Engineer: The site on peptidyl-tRNA hydrolase from Methanococcus maripaludis mixes greasy and charged helical side chains with a strand offering backbone hydrogen bonds. How can a nanobody satisfy both surfaces?

The target is: MYEQAIVIRNDLKMGKGKMAAQACHASIQAFLHAQKISSSAVSGWMNEGQKKVVLKVNSEKELLEIFKNVNIEGLPCSLIRDAGRTQVEPGSLTAVGIGPEKEEKISKVTKDLKLL

The starting nanobody is: EVQLLESGGGEVQPGGSLRLSCAASGFTFDSLEMSWYRQAPGKQREWVSTIYGDRYPFYAESVKGRFTISRDNAKNTLYLQMSSLRAEDTAVYYCAKLKWGRTGSGFYSVPGRYWGQGTLVTVKP

Folding the sequences together gives this model.
Amino acid sequence: MYEQAIVIRNDLKMGKGKMAAQACHASIQAFLHAQKISSSAVSGWMNEGQKKVVLKVNSEKELLEIFKNVNIEGLPCSLIRDAGRTQVEPGSLTAVGIGPEKEEKISKVTKDLKLL
Amino acid sequence: EVQLLESGGGEVQPGGSLRLSCAASGFTFDSLEMSWYRQAPGKQREWVSTIYGDRYPFYAESVKGRFTISRDNAKNTLYLQMSSLRAEDTAVYYCAKLKWGRTGSGFYSVPGRYWGQGTLVTVKP
């Protein structure tokens, strides 16, 4: 079974529309990465209906720890930053996309996270 | 365009200390994540430490408590302060930087990293 996990910063209290858009960014960018490094997982995921699970963290540090762990495991991934509020100051880190990949591999890095 | 240049390697006795530096150039606004990796002879490159901004350091278990990662954003320089060095720390140490892309609606990490050429650390028996 293949899935994609999307990890959202719940502590940012994003409005529903913005949260949905950030999740879409995370999903698309992780998918593009997966096309380059795990094309068989992409094919499997597409054939199975593109299952997604949306999870939450409550701090920037937690989000970054997930992203670090995903990179160490070599999983397809993305890290999303909202557009900055000023030209010299970047916006908040909002989401991490993980996979698509086998559920067992994704669970290694997401097992302690709660559903959004 | 992105260039990473490590320095500060050398020979040291067990229990000794070294400070590695990595001068970074060729980027703006994409200095979120920088890391140290190492590769011992005959082994795979392994992760050592990562810092996000100047705020969130993370360490491999094998170096926790002995190594300190830091950075000076004004100088675009990453550091690794190594202490209590052991023979198993002998390796070529690489500076690495996360690639960072832009979209019309935001910013995202592009998969992959820029790598330096490495600096050799030898801990003598």

Analyst: All structures and outcomes here are computed, and none is measured. Numbering is sequential along each chain. Initially, the binder's CDR2 lies along the target helix spanning E60 to K68, while CDR3 pairs with the backbone of target L79 and R81. Each step modifies the parent, the best binder so far.

Engineer: What do the substitutions L98T and P111H do?

Analyst: Predicted affinity falls, so neither is kept. Binder L98 rests against target F67, and binder P111 against target H33. The variant cannot be placed reliably, so its contacts are unknown. Shorter, polar threonine may cover the phenyl ring poorly, but either substitution could be responsible.

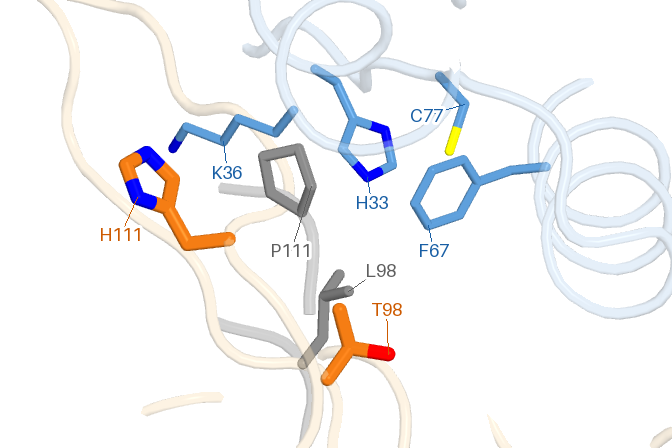
L98T and P111H near target H33, K36, F67 and C77, with old side chains gray, new ones orange and target residues blue. In every panel, a dashed line is a polar contact in that particular model; some don't hold up in repeat predictions, and the text doesn't count them.

Engineer: And L32I with Y52F?

Analyst: The prediction is about level, and the parent stays. Binder I32 meets target L93 as leucine does. Binder F52 retains target L64 and F67 but loses K68, while CDR1 gains contact with target R81. These conservative swaps seem to preserve the hydrophobic fit.

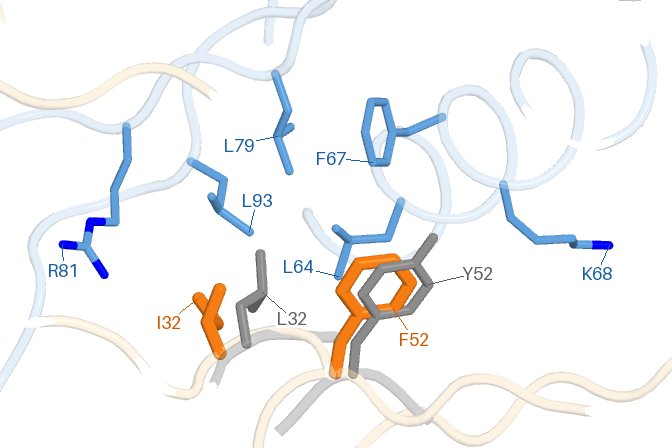
L32I and Y52F with target L64, F67, K68 and L93.

Engineer: What about F58D and P111R?

Analyst: This is probably a poorer predicted binder, and it is set aside. Binder F58 lies against target E65 and K68; aspartate forms a salt bridge with K68 but gives up E65. Binder position 111 loses target H33, and the nanobody shifts. The charge pair may not repay the lost packing.

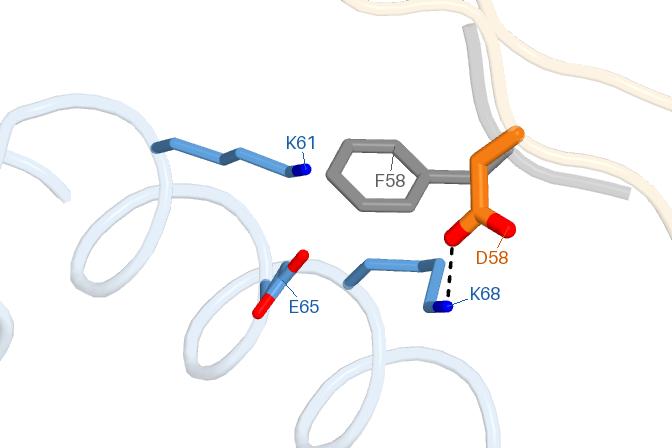
F58D beside target K61, E65 and K68.

Engineer: How do L32M, R55H and R113Q fare?

Analyst: They come out far behind in the prediction. In the parent, binder L32 touches target L93, binder R55 pairs with target E60, and binder R113 grazes target N71. No dependable pose emerges for the variant. Shorter, mostly neutral histidine would replace that salt bridge poorly, though its effect is not isolated.

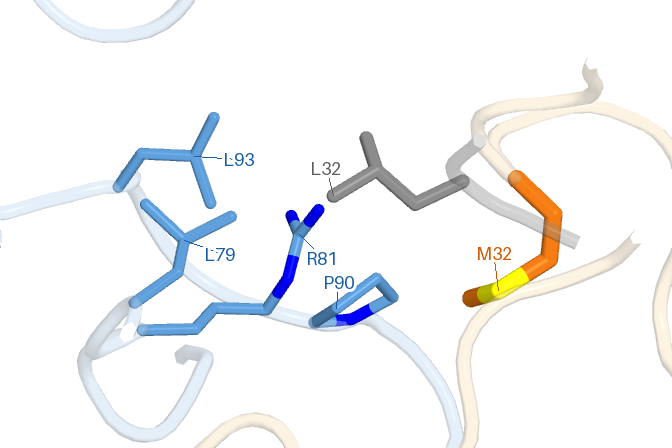
L32M among target L79, R81, P90 and L93.

Engineer: And Y56N with W100F?

Analyst: Predicted affinity falls sharply. Binder Y56 hydrogen-bonds to target E60 and covers target K61 and L64, while binder W100 lies on target L79 and R81. The variant's placement is uncertain. Asparagine can hydrogen-bond but lacks tyrosine's reach and broad face, which may contribute.

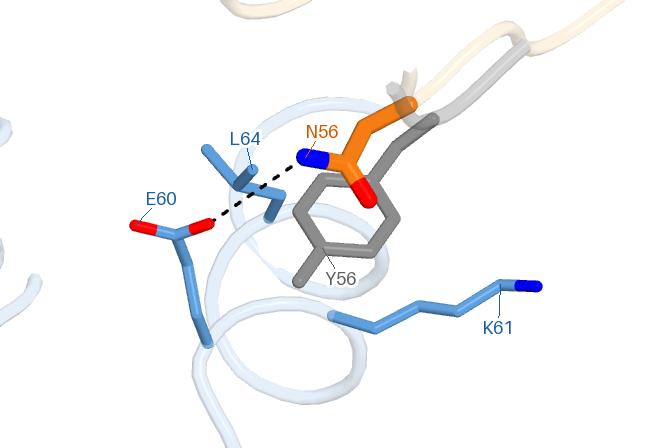
Y56N beside target E60, K61 and L64.

Engineer: What happens with S105F and P111Q?

Analyst: The design is a slightly better predicted binder and becomes the parent. Binder position 105 trades its hydrogen bond to target H25 for a glancing touch, and position 111 leaves target H33 to brush Q29. Binder F107 releases target R81 and settles on H25, while binder G106 pairs with the backbone of target A83. Any benefit may come from this loop rearrangement.

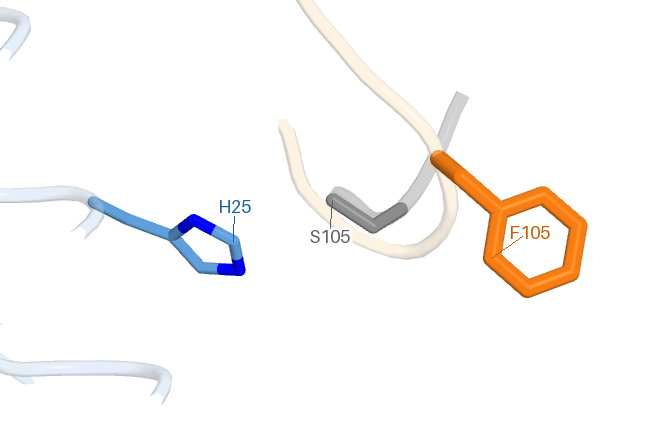
S105F beside target H25.

Engineer: From there, what about L32F, P57L and Q111H?

Analyst: That variant is predicted to bind far more weakly and is dropped. Binder position 32 goes from grazing target R81 to resting on V88. Position 57 still has no lasting contact, and 111 still brushes target Q29. CDR1 gains contacts, but binder L98 loses target F67 and binder F107 loses target I80, possibly a poor exchange.

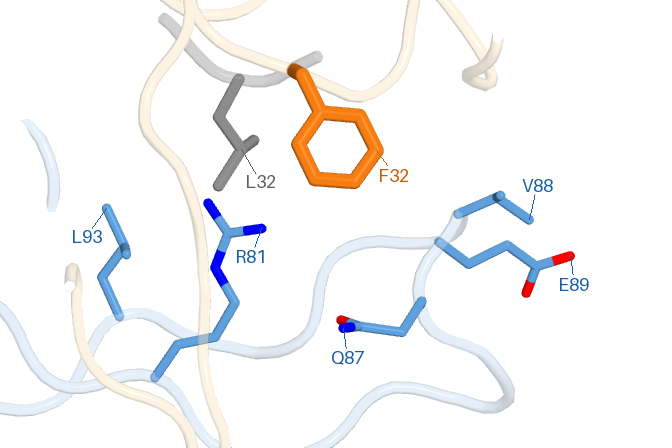
L32F near target R81, V88 and L93.

Engineer: And Y52F, Q111H and G112Y together?

Analyst: Predicted affinity rises, and all three carry forward. In this parent, binder Y52 touches only target L64; in the shifted pose, F52 also reaches target F67 and K68. Binder position 111 loses its faint contact, and 112 has no steady partner before or after. Losing the hydroxyl may suit this greasy patch, but Y52F brings no gain alongside L32I, so context seems to matter.

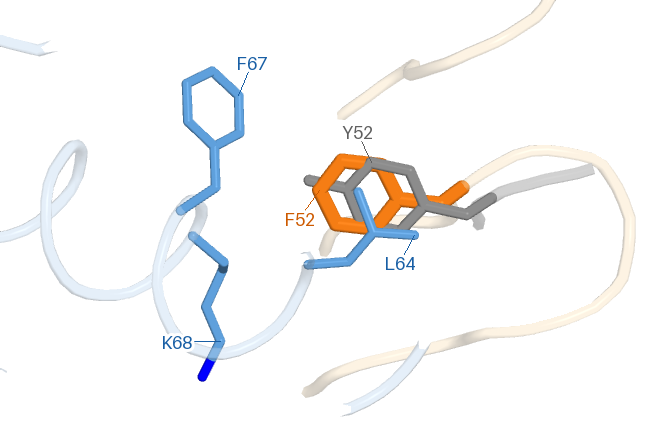
Y52F with target L64, F67 and K68.

Engineer: What do F107I, Y108A and Y112G do?

Analyst: Predicted affinity is essentially unchanged, so the parent remains. Binder F107 contacts target H25, Q29 and I80, whereas isoleucine keeps only H25. Alanine at binder 108 loses target A83 but preserves the backbone bond to target R81. A new salt bridge from binder D30 to target R81 may help offset the lost packing.

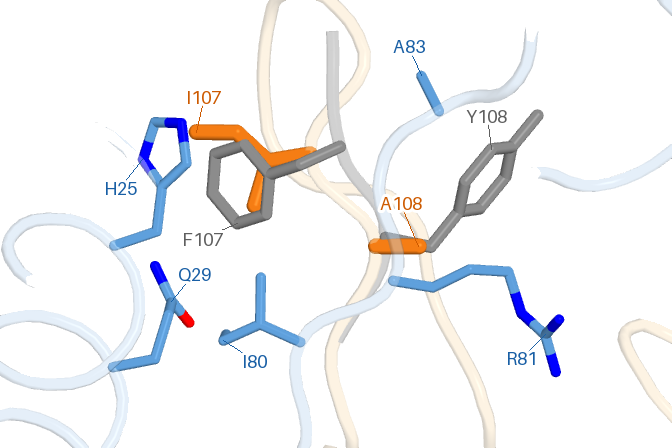
F107I and Y108A with target H25, Q29, I80, R81 and A83.

Engineer: How about G101L with R113K?

Analyst: It roughly ties in the prediction and is not adopted. Binder position 101 has no stable contact either way, and lysine at 113 skims target N71 as arginine does. The pose moves and binder F105 engages target A83 and Q87, without evident benefit.

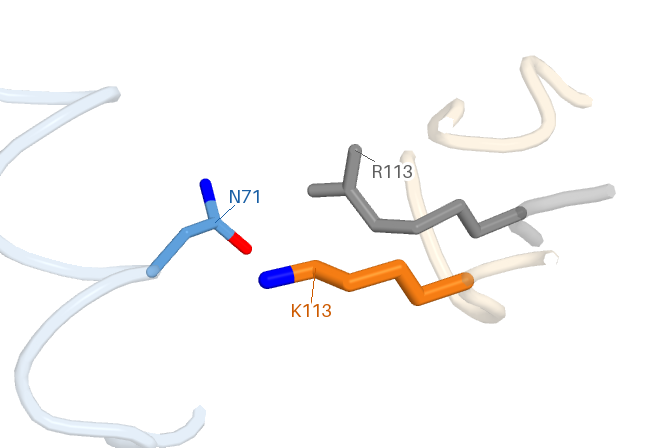
R113K beside target N71.

Engineer: And R113K with F107S and Y108G?

Analyst: This is a much poorer predicted binder. Binder S107 replaces ring packing with hydrogen bonds to target Q22, H25 and A83, and binder G108 loses the backbone bond to target R81. The nanobody shifts, separating its Y56 from target E60. Binder K113 still skims target N71 and appears tolerated in the previous step, so the two smaller residues are likelier causes, perhaps by loosening the loop.

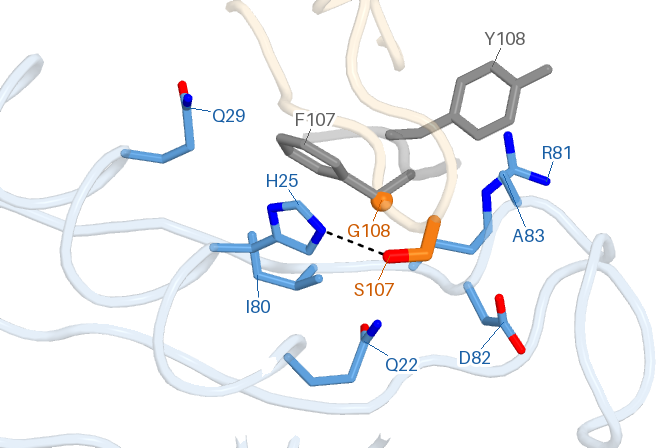
F107S and Y108G near target Q22, H25, I80, R81 and A83.

Engineer: What about G106S with F107S?

Analyst: The pair comes out behind in the prediction, leaving the parent in place. Binder position 106 swaps its backbone bond with target A83 for contact with target H25. Binder S107 keeps target I80 and bonds to R81, but loses H25 and Q29. The new hydrogen bonds apparently do not make up for the hydrophobic side chain.

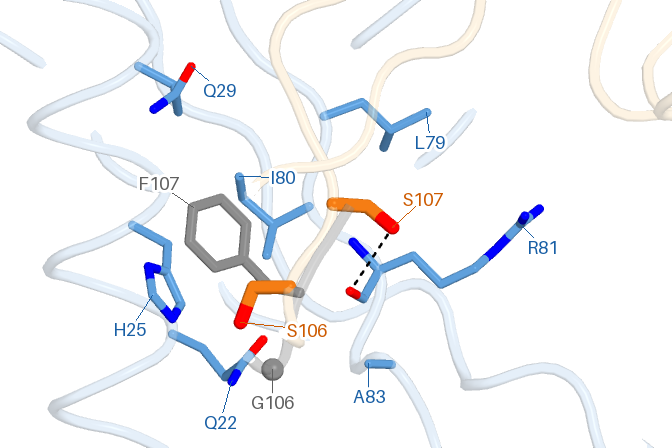
G106S and F107S with target H25, Q29, I80, R81 and A83.

Engineer: And W100Y with S109L?

Analyst: The variant is predicted to bind more tightly and becomes the parent. Binder W100 lies against target L79, R81 and L93, yet tyrosine finds no steady partner. Binder S109 contacts target Q29, whereas leucine merely grazes target H33. These contacts do not explain the gain.

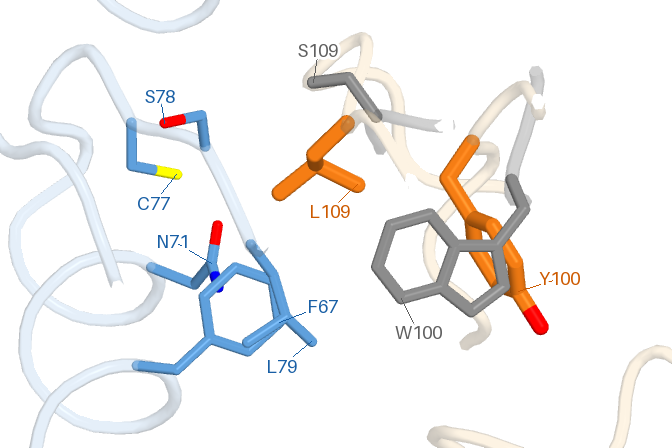
W100Y and S109L, with the old binder overlaid on the new pose, near target F67, N71, C77 and L79.

Engineer: How do F105G, F107S and L109S fare?

Analyst: Predicted affinity falls, and the parent stands. Binder position 105 loses its backbone bond to target A83. Binder S107 rests on target I80, which phenylalanine only brushes here, and position 109 remains in light contact. Glycine may make the loop too flexible, though this step also undoes part of the previous one.

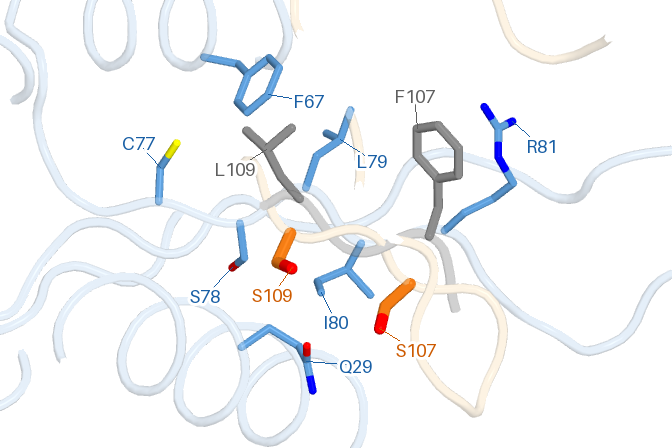
F107S and L109S near target Q29, C77, L79 and I80.

Engineer: What about Y108G, L109G and H111F?

Analyst: They give a poorer predicted binder and are discarded. Binder positions 108 and 109 touch lightly before and after. Position 111 goes from grazing target H33 to nestling against H33, F67 and C77, but the pose shifts and binder L98 loses target F67. The new ring may displace that leucine, or the glycines may slacken the loop.

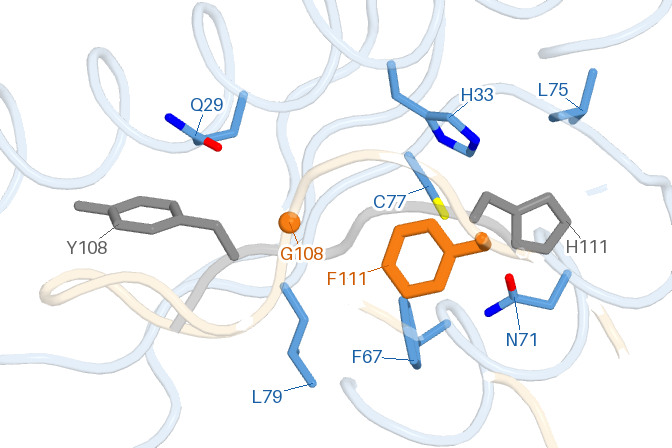
Y108G and H111F with target Q29, H33, F67 and C77.

Engineer: Which design is best overall?

Analyst: The one carrying Y52F, W100Y, S105F, S109L, P111H and G112Y. It comes out far ahead of the start in the prediction, with a confidently modelled interface.

Its sequence is: EVQLLESGGGEVQPGGSLRLSCAASGFTFDSLEMSWYRQAPGKQREWVSTIFGDRYPFYAESVKGRFTISRDNAKNTLYLQMSSLRAEDTAVYYCAKLKYGRTGFGFYLVHYRYWGQGTLVTVKP

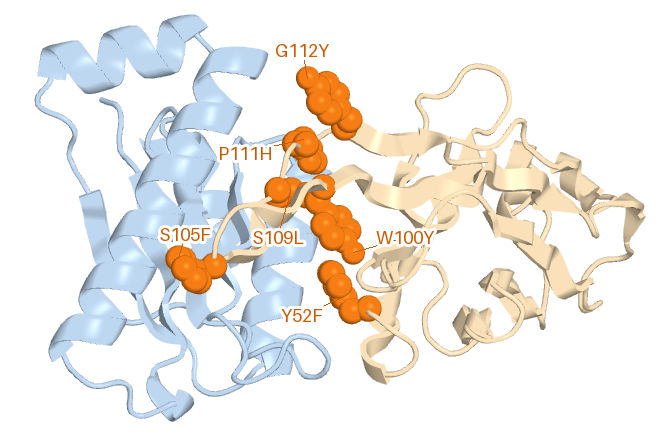
The final complex, with the target pale blue, the binder pale orange and substituted side chains as orange spheres.

Engineer: So what does this target want from a binder?

Analyst: The predictions favor an aromatic face, binder W47, F52, Y56 and F58, along the target helix from K61 to I72, with binder T50 also against target K68. Target E60 takes a positive charge from binder R55 and a hydrogen bond from Y56. Hydrophobic binder L98 covers target F67 and N71, and the backbone of binder F105 pairs with target A83.

They also favor a hydrophobic residue at binder 107, since every variant with serine there falls behind, as does every one introducing glycine at 105, 108 or 109. Shorter polar replacements at 55, 56, 98 and probably 58 look best avoided. Because the substitutions always come in groups, each preference remains an inference.